# Fitting a nanobody to ubiquitin-related modifier 1

A leucine on a short helix sits at the center of this site, with a methionine and several acidic residues in the loops beside it and hydrophobic strands beyond. The target is ubiquitin-related modifier 1 homolog from Cucujiformia, and the binder is a 125-residue nanobody. Every structure and binding effect here is a computed prediction; none comes from a laboratory measurement.

Target sequence: MKVNCEYGGGCDLLFGTKQETYELPSSSTAWTVGELLLWLAEKHLKTTQENFLQGDSVRPGILVMINEMDWELLDTTNYVLKENDTVIFFSTLHGG

Starting nanobody: QVQLQESGGGLVQAGGSLRLSCAASGGTSSIYGVGWFRQAPGKEREFVAASRWSGSTTYYADSVRGRFTISRDNAKNTVYLEMNSLKPEDTAVYYCAAAVRIGSPSYPRGLLLFWGQGTQVTVSS

The two are predicted to dock like this:
Amino acid sequence: MKVNCEYGGGCDLLFGTKQETYELPSSSTAWTVGELLLWLAEKHLKTTQENFLQGDSVRPGILVMINEMDWELLDTTNYVLKENDTVIFFSTLHGG
Amino acid sequence: QVQLQESGGGLVQAGGSLRLSCAASGGTSSIYGVGWFRQAPGKEREFVAASRWSGSTTYYADSVRGRFTISRDNAKNTVYLEMNSLKPEDTAVYYCAAAVRIGSPSYPRGLLLFWGQGTQVTVSS
Repeated sequence: MKVNCEYGGGCDLLFGTKQETYELPSSSTAWTVGELLLWLAEKHLKTTQENFLQGDSVRPGILVMINEMDWELLDTTNYVLKENDTVIFFSTLHGG
Repeated sequence: QVQLQESGGGLVQAGGSLRLSCAASGGTSSIYGVGWFRQAPGKEREFVAASRWSGSTTYYADSVRGRFTISRDNAKNTVYLEMNSLKPEDTAVYYCAAAVRIGSPSYPRGLLLFWGQGTQVTVSS
């Protein structure tokens, strides 16, 4: 399953890129955004996990948008990813 | 600030329909997106539906897809939720939410969420 991730506002420094298309590992169950967060932190994060995660969600100050909609208006970590979804991570600590 | 007022809730039999309305006032020109959430007693608030304020993109929870329709009337600053084929598990307080973007499209700085007071929907079997 392909997903597109974009990083800005300092998240690009955390991941070492402004954008990446990932092929998520095959699973018998659908991928949620919550599972994507954990996978990204384990496989692609260039710093400690505390710079990206807090608990089972993103660190405060990171905006998450799914297909141009803020995830807070969606199902947040429970959102079920679809083929070619775009997920944007933007840290407000570096923007401005 | 943006203020939201829901209406249209009530008691309806299973299989019935309701239309919820959410009137927005205040700084509504900055609204980026709108949505509906619901909370049943003893449960966490859950996502129902959302829409971009401009454009045509809509989002639905799987439990309501095909039964509920979100729409909006930007001239009246009003968001609607058309609920059809209602089931007892749809019983909840329904909340309208509006998202206002802080910053610019090139340099987003945050998102503020504004919530309504809620309207009760009760679906009897």

Numbering runs sequentially along each chain, not by an antibody scheme. That central leucine is the target's L73, and the nanobody initially surrounds it with framework residues F37 and F47, CDR2's A50, and CDR3's A99 and L113. Binder residues Y32, R52 and Y59 cover target M69, while P108 reaches target F90 on the strands.

In each round, a script mutates the current lead, beginning with the starting design. All mutations are in the nanobody.

## The M69 loop and the edges of the site

What does Y32K/R52Q do to the starting design? It is predicted to weaken binding. Both original residues pack against target M69, and R52 also forms a salt bridge with target E68. The variant has no reliable modelled pose, perhaps because lysine and glutamine cover the methionine less well.

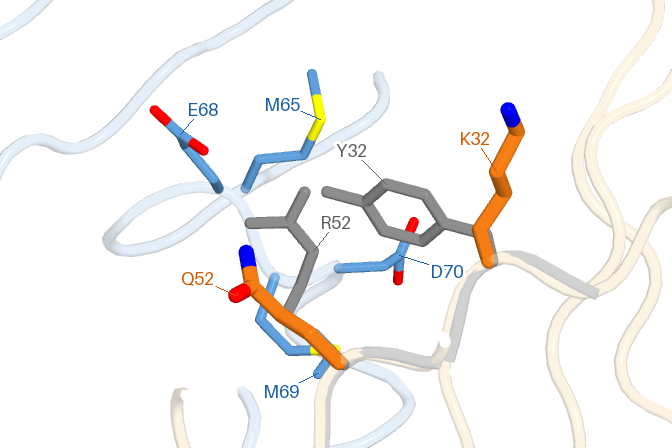
Y32K/R52Q laid onto the earlier pose near target M65, E68, M69 and D70, with old side chains gray, new ones orange and target residues blue. Each close-up shows one of several predicted models, with close polar atoms joined by dashes; the text follows the consensus of the predictions, so the two can differ.

How does R52S/G110L fare? This is a predicted loss, again without a settled pose. Serine is probably too short to replace R52 against target E68 and M69. Meanwhile, leucine adds bulk in CDR3 where G110 only grazes target L63 and T92.

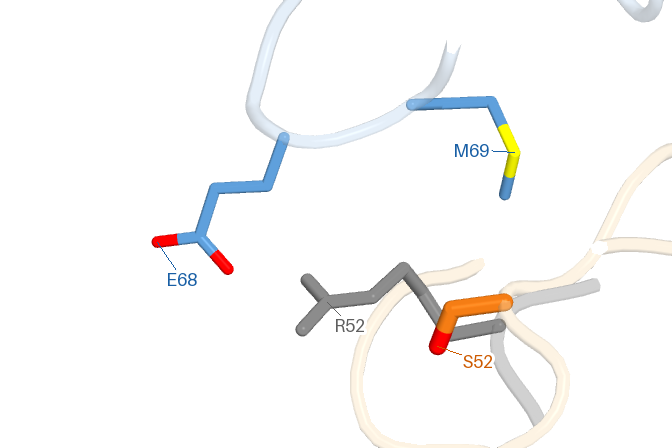
R52S beside target E68 and M69.

And G33A/Y107T? The pair is predicted to be deleterious. G33 in CDR1 brushes target L73, and Y107 in CDR3 brushes F90. Such faint contacts do not explain why the variant cannot be placed with confidence.

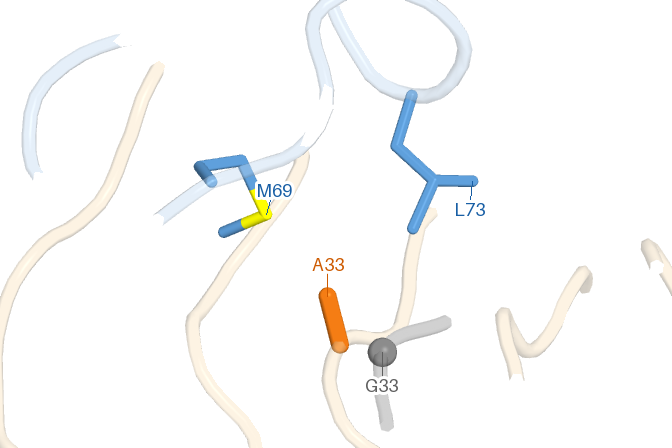
G33A near target M69 and L73.

What comes of S51Q/G110L? Binding is predicted to weaken, and the pose is uncertain. S51 in CDR2 has only marginal contact with target M69. G110L now appears in two predicted losses, hinting that this position favors glycine, though its partners could be responsible.

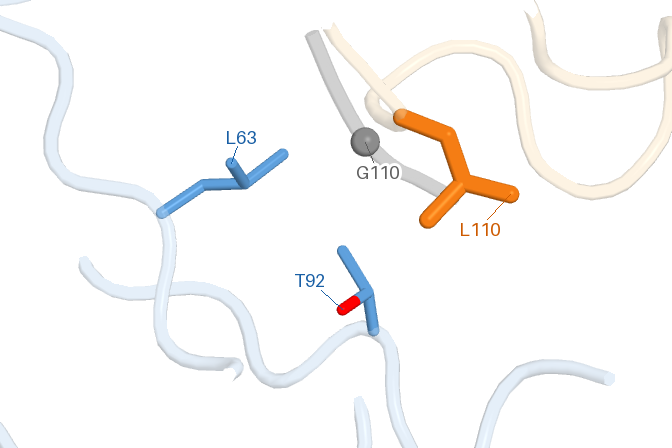
G110L next to target L63 and T92.

What happens with R52F/S54R? This is a predicted gain, and the variant becomes the current lead. F52 still packs on target E68 and M69 but cannot form the salt bridge, suggesting that coverage matters more here than the charge pair. R54 makes no lasting target contact, although its charge may suit this acidic surface. Elsewhere, binder P108 picks up target L63. Neither mutation can be credited alone.

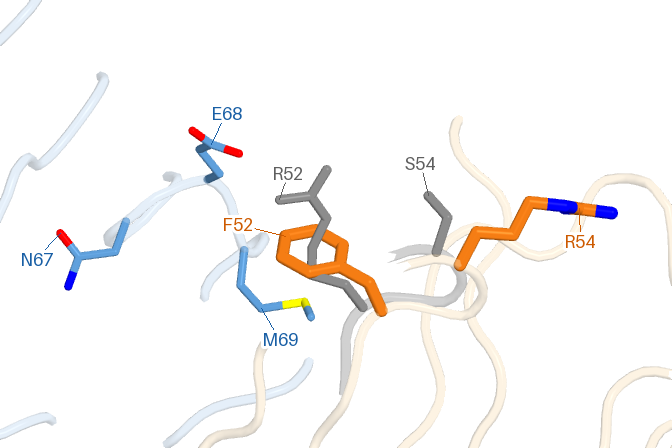
R52F/S54R with target N67, E68 and M69.

## CDR3 and the strands

Where does R109S/G110W take the new lead? It is predicted to weaken binding sharply. R109 lightly touches target L63 and T92, and G110 skims L63. No dependable pose emerges. Tryptophan may be too large for this spot, or the loop may need glycine's backbone flexibility.

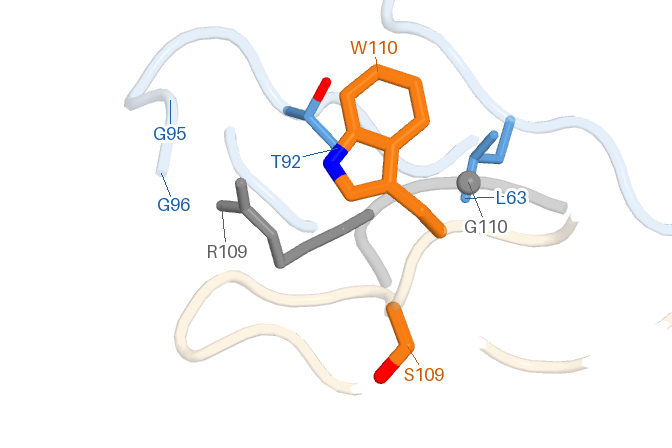
R109S/G110W laid onto the earlier pose near target L63, T92, G95 and G96.

What about P105D/Y107S? These mutations are predicted to be beneficial, and both carry forward. Neither position holds a steady target contact before or after, so local contacts do not account for the result. A salt bridge does appear between binder D62 and target K82, possibly because a reshaped CDR3 lets the nanobody sit differently.

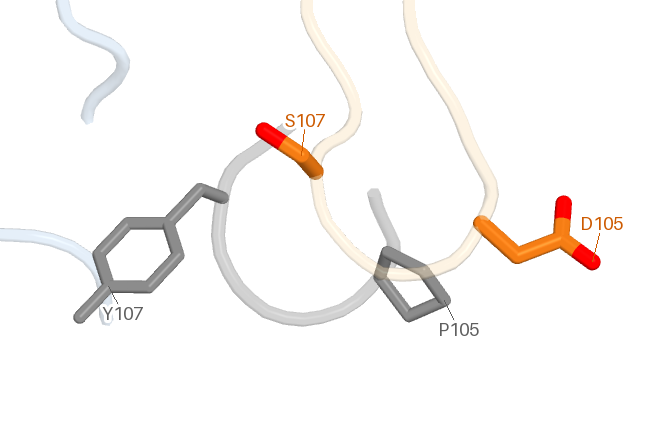
P105D/Y107S, with no target residue close enough to draw.

## Around L73 and L74

How does the current lead respond to A50M/Y59F? The result is a large predicted loss, with no trustworthy pose. A50 lies at the margin of target L73 and L74, where methionine may not fit. Y59 packs on M69 and L74 and hydrogen-bonds to the target backbone at N67. Phenylalanine keeps the ring but lacks the hydroxyl.

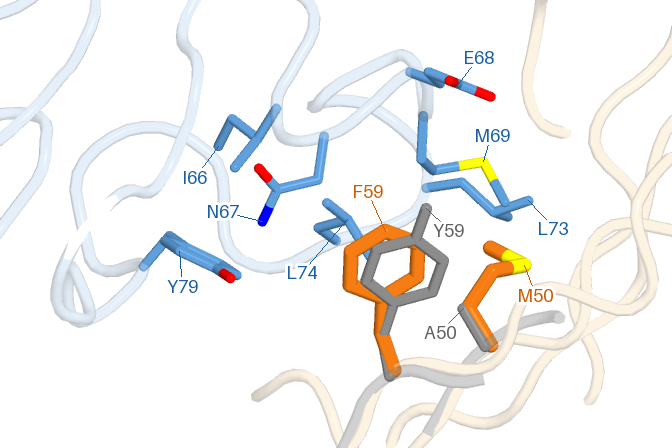
A50M/Y59F laid onto the earlier pose among target N67, M69, L73, L74 and Y79.

Is Y59F/R109H any different? It too is predicted to be strongly deleterious, and its placement is unresolved. R109 has only glancing contact with target L63 and T92 in the lead. Suspicion falls on the missing Y59 hydroxyl, common to both rounds, but neither isolates it.

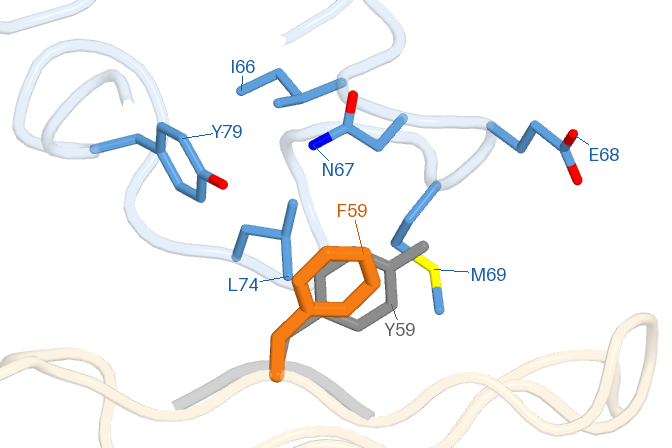
Y59F laid onto the earlier pose near target N67, M69, L74 and Y79.

What follows from G35Y/P108T? Predicted binding falls steeply, leaving no clear pose. G35 in CDR1 sits at the edge of target L73, where a tyrosine could crowd the helix. Threonine at 108 replaces a proline that packs on target L63 and may also stiffen CDR3.

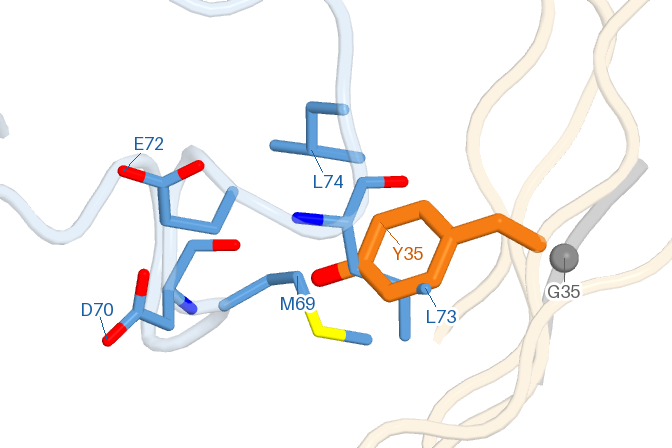
G35Y laid onto the earlier pose near target M69, D70, E72, L73 and L74.

What is the effect of Y32F/L113A? This is another large predicted loss without a credible pose. In the current lead, Y32 packs on target M69 and D70 and hydrogen-bonds to the backbone of E68 and D70, which phenylalanine's side chain cannot do. L113 only grazes target E72 and L73, and alanine offers still less reach.

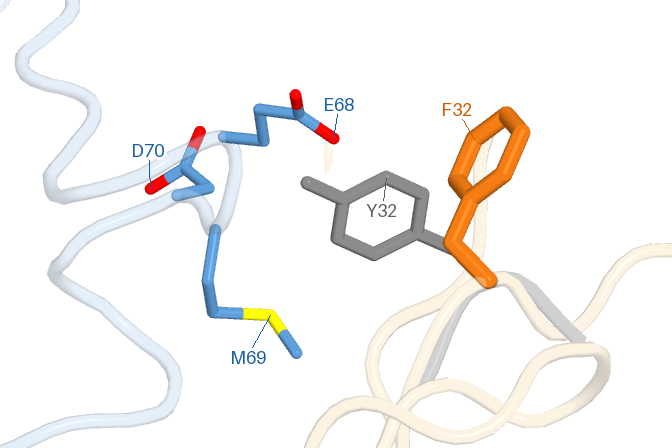
Y32F laid onto the earlier pose beside target E68, M69 and D70.

What does F52R/A99G bring? It is predicted to strengthen binding greatly, and it becomes the current lead. The restored arginine takes on a new role, packing against target N67 and M69 and hydrogen-bonding to the N67 backbone, with no E68 salt bridge. A99 packs on target L73, whereas G99 hardly reaches it.

The rest of the interface shifts too. Binder Y59 gains target Y79 but gives up its own bond to N67, while P108 gains I88 and R109 gains F90. Y32 stops packing on D70, and F47 on L73. Removing a methyl group may let the nanobody settle differently around L73, though the two mutations are not tested separately.

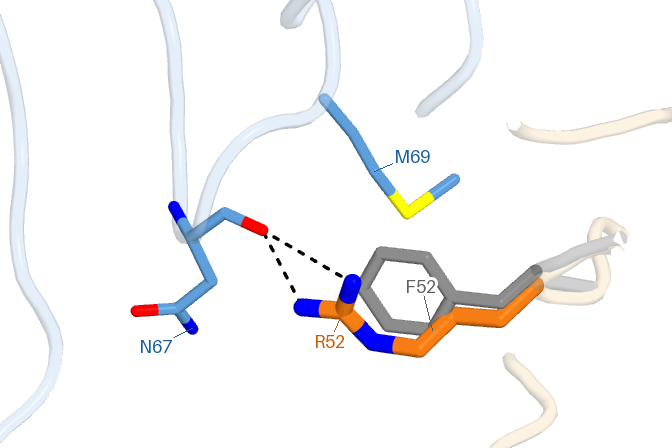
F52R near target N67 and M69, with the old binder laid onto the new pose.

## Between Y79 and the strands

How does Y59N/L111I compare with this lead? It is predicted to be deleterious. Of the tyrosine's target partners, M69, L74 and Y79, the smaller N59 keeps only L74. I111 in CDR3 preserves leucine's contacts with target M65 and D70, so the missing ring is the likelier cause. Binder R52 regains its E68 salt bridge, and P108 loses I88.

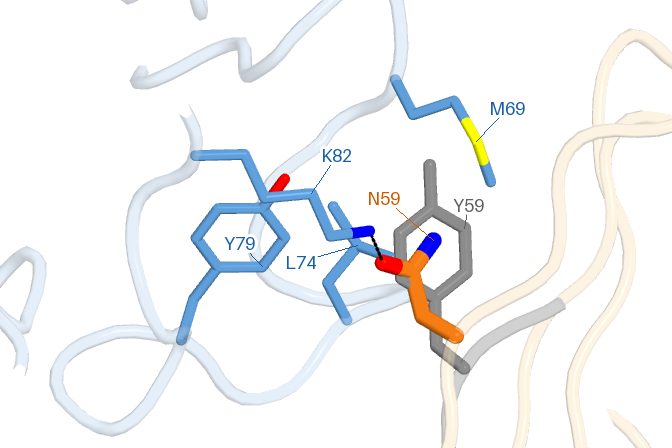
Y59N among target M69, L74, Y79 and K82.

What do R52S/S107Y do together? They are predicted to weaken binding substantially. S52 loses arginine's hold on target N67 and only skims M69, again suggesting that this position needs a large side chain. S107 now packs on target F90, but the bulkier tyrosine finds no steady contact, and P108 comes off I88.

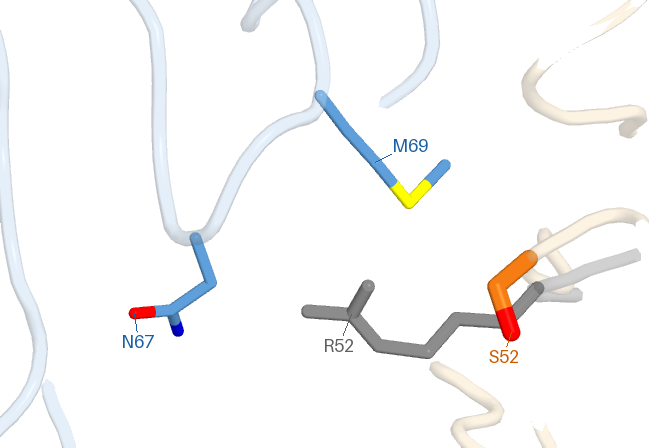
R52S beside target N67 and M69.

And Y59F/L111Y? The pair gives a large predicted loss, even though both residues extend their contacts. F59 adds target N67, and Y111 adds L63 to M65 and D70. However, binder Y32 and R52 lose their backbone hydrogen bonds to D70 and N67, P108 leaves I88, and framework R65 approaches the like-charged target K82. New Y32 packing on D70 and a returning R52 salt bridge with E68 apparently do not compensate.

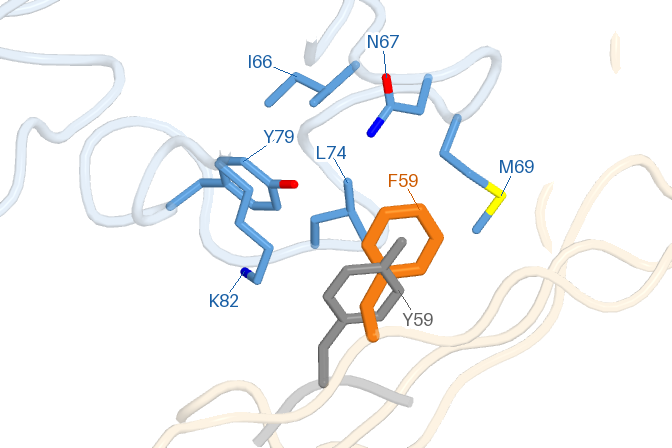
Y59F near target N67, M69, Y79 and K82.

Where does S29L/L113I land? It is predicted to be strongly deleterious. Position 29 in CDR1 stays clear of the target either way. L113 packs on target E72 and L73, but isoleucine, branched nearer its backbone, only brushes them. Binder Y32 loses M69 and its bond to D70, and P108 loses I88, while W53 moves onto E68 and M69 and R52 pairs with E68. Even a conservative swap beside the helix may shift the whole fit.

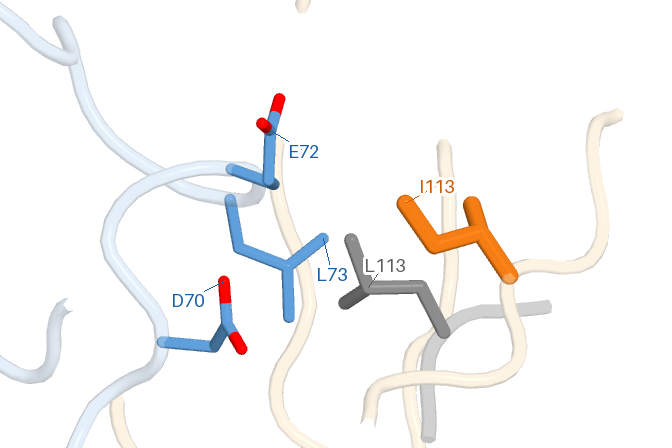
L113I against target D70, E72 and L73.

How does Y59F/P108I turn out? Binding is predicted to weaken markedly. P108 nestles among target L63, M65, I88 and F90, whereas isoleucine keeps only L63, and neighboring R109 loses F90. F59 again adds N67, the Y32 and R52 backbone bonds again disappear, R52 pairs with E68, and binder R65 nears target K82. The repeated pattern suggests that Y59's hydroxyl helps position the nanobody, even without its bond to N67.

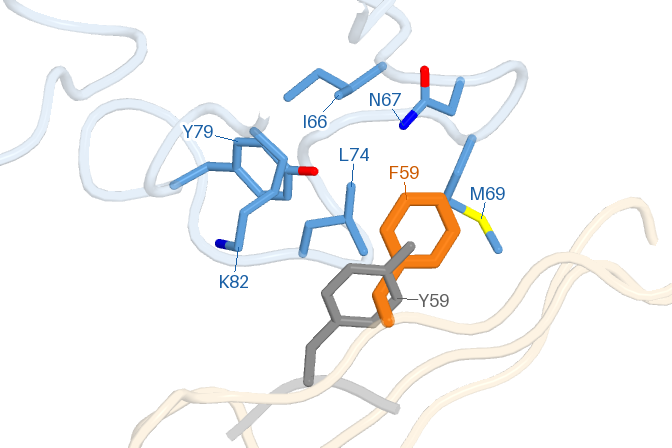
Y59F with target I66, N67, M69, L74, Y79 and K82.

## What this target wants

The best design is the lead produced by F52R/A99G. It differs from the start by S54R/A99G/P105D/Y107S and is predicted to bind much more strongly, with a confidently modelled interface.

Final nanobody: QVQLQESGGGLVQAGGSLRLSCAASGGTSSIYGVGWFRQAPGKEREFVAASRWRGSTTYYADSVRGRFTISRDNAKNTVYLEMNSLKPEDTAVYYCAAGVRIGSDSSPRGLLLFWGQGTQVTVSS

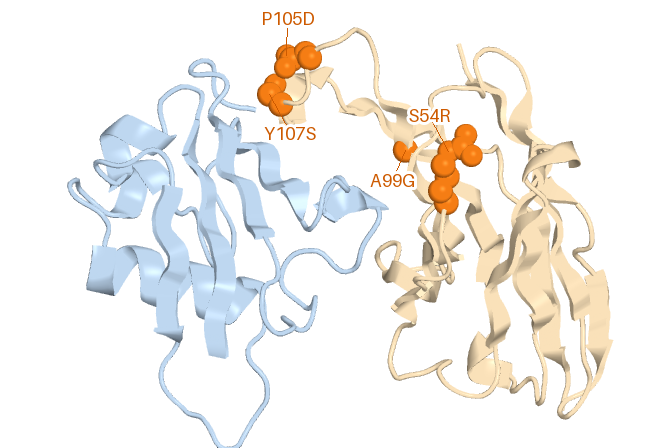
The final complex, with the target pale blue, the binder pale orange and side chains that differ from the start as orange spheres.

At target L73, the predictions favor a hydrophobic surround of binder Y32, F37 and L113, with F47 alongside on L74 and D75. Nearby positions 33, 35, 50 and 99 seem best kept small.

Along the M69 loop, they favor large side chains that can both pack and hydrogen-bond. Binder Y32, R52 and R101 bond to the target backbone at D70, N67 and E68 respectively, while Y59 spans M69, L74 and Y79. The E68 salt bridge is a poor guide, since it returns in several predicted losses.

On the strands, they favor a compact proline at binder position 108, with S107 and R109 against target F90, glycine at 110, and L111 on M65 and D70.

Because the mutations come in pairs, individual preferences remain inferences. Still, the predictions argue against shortening R52, removing either tyrosine hydroxyl at 32 or 59, replacing P108 or L113, adding bulk at 110, or bringing binder R65 close to target K82.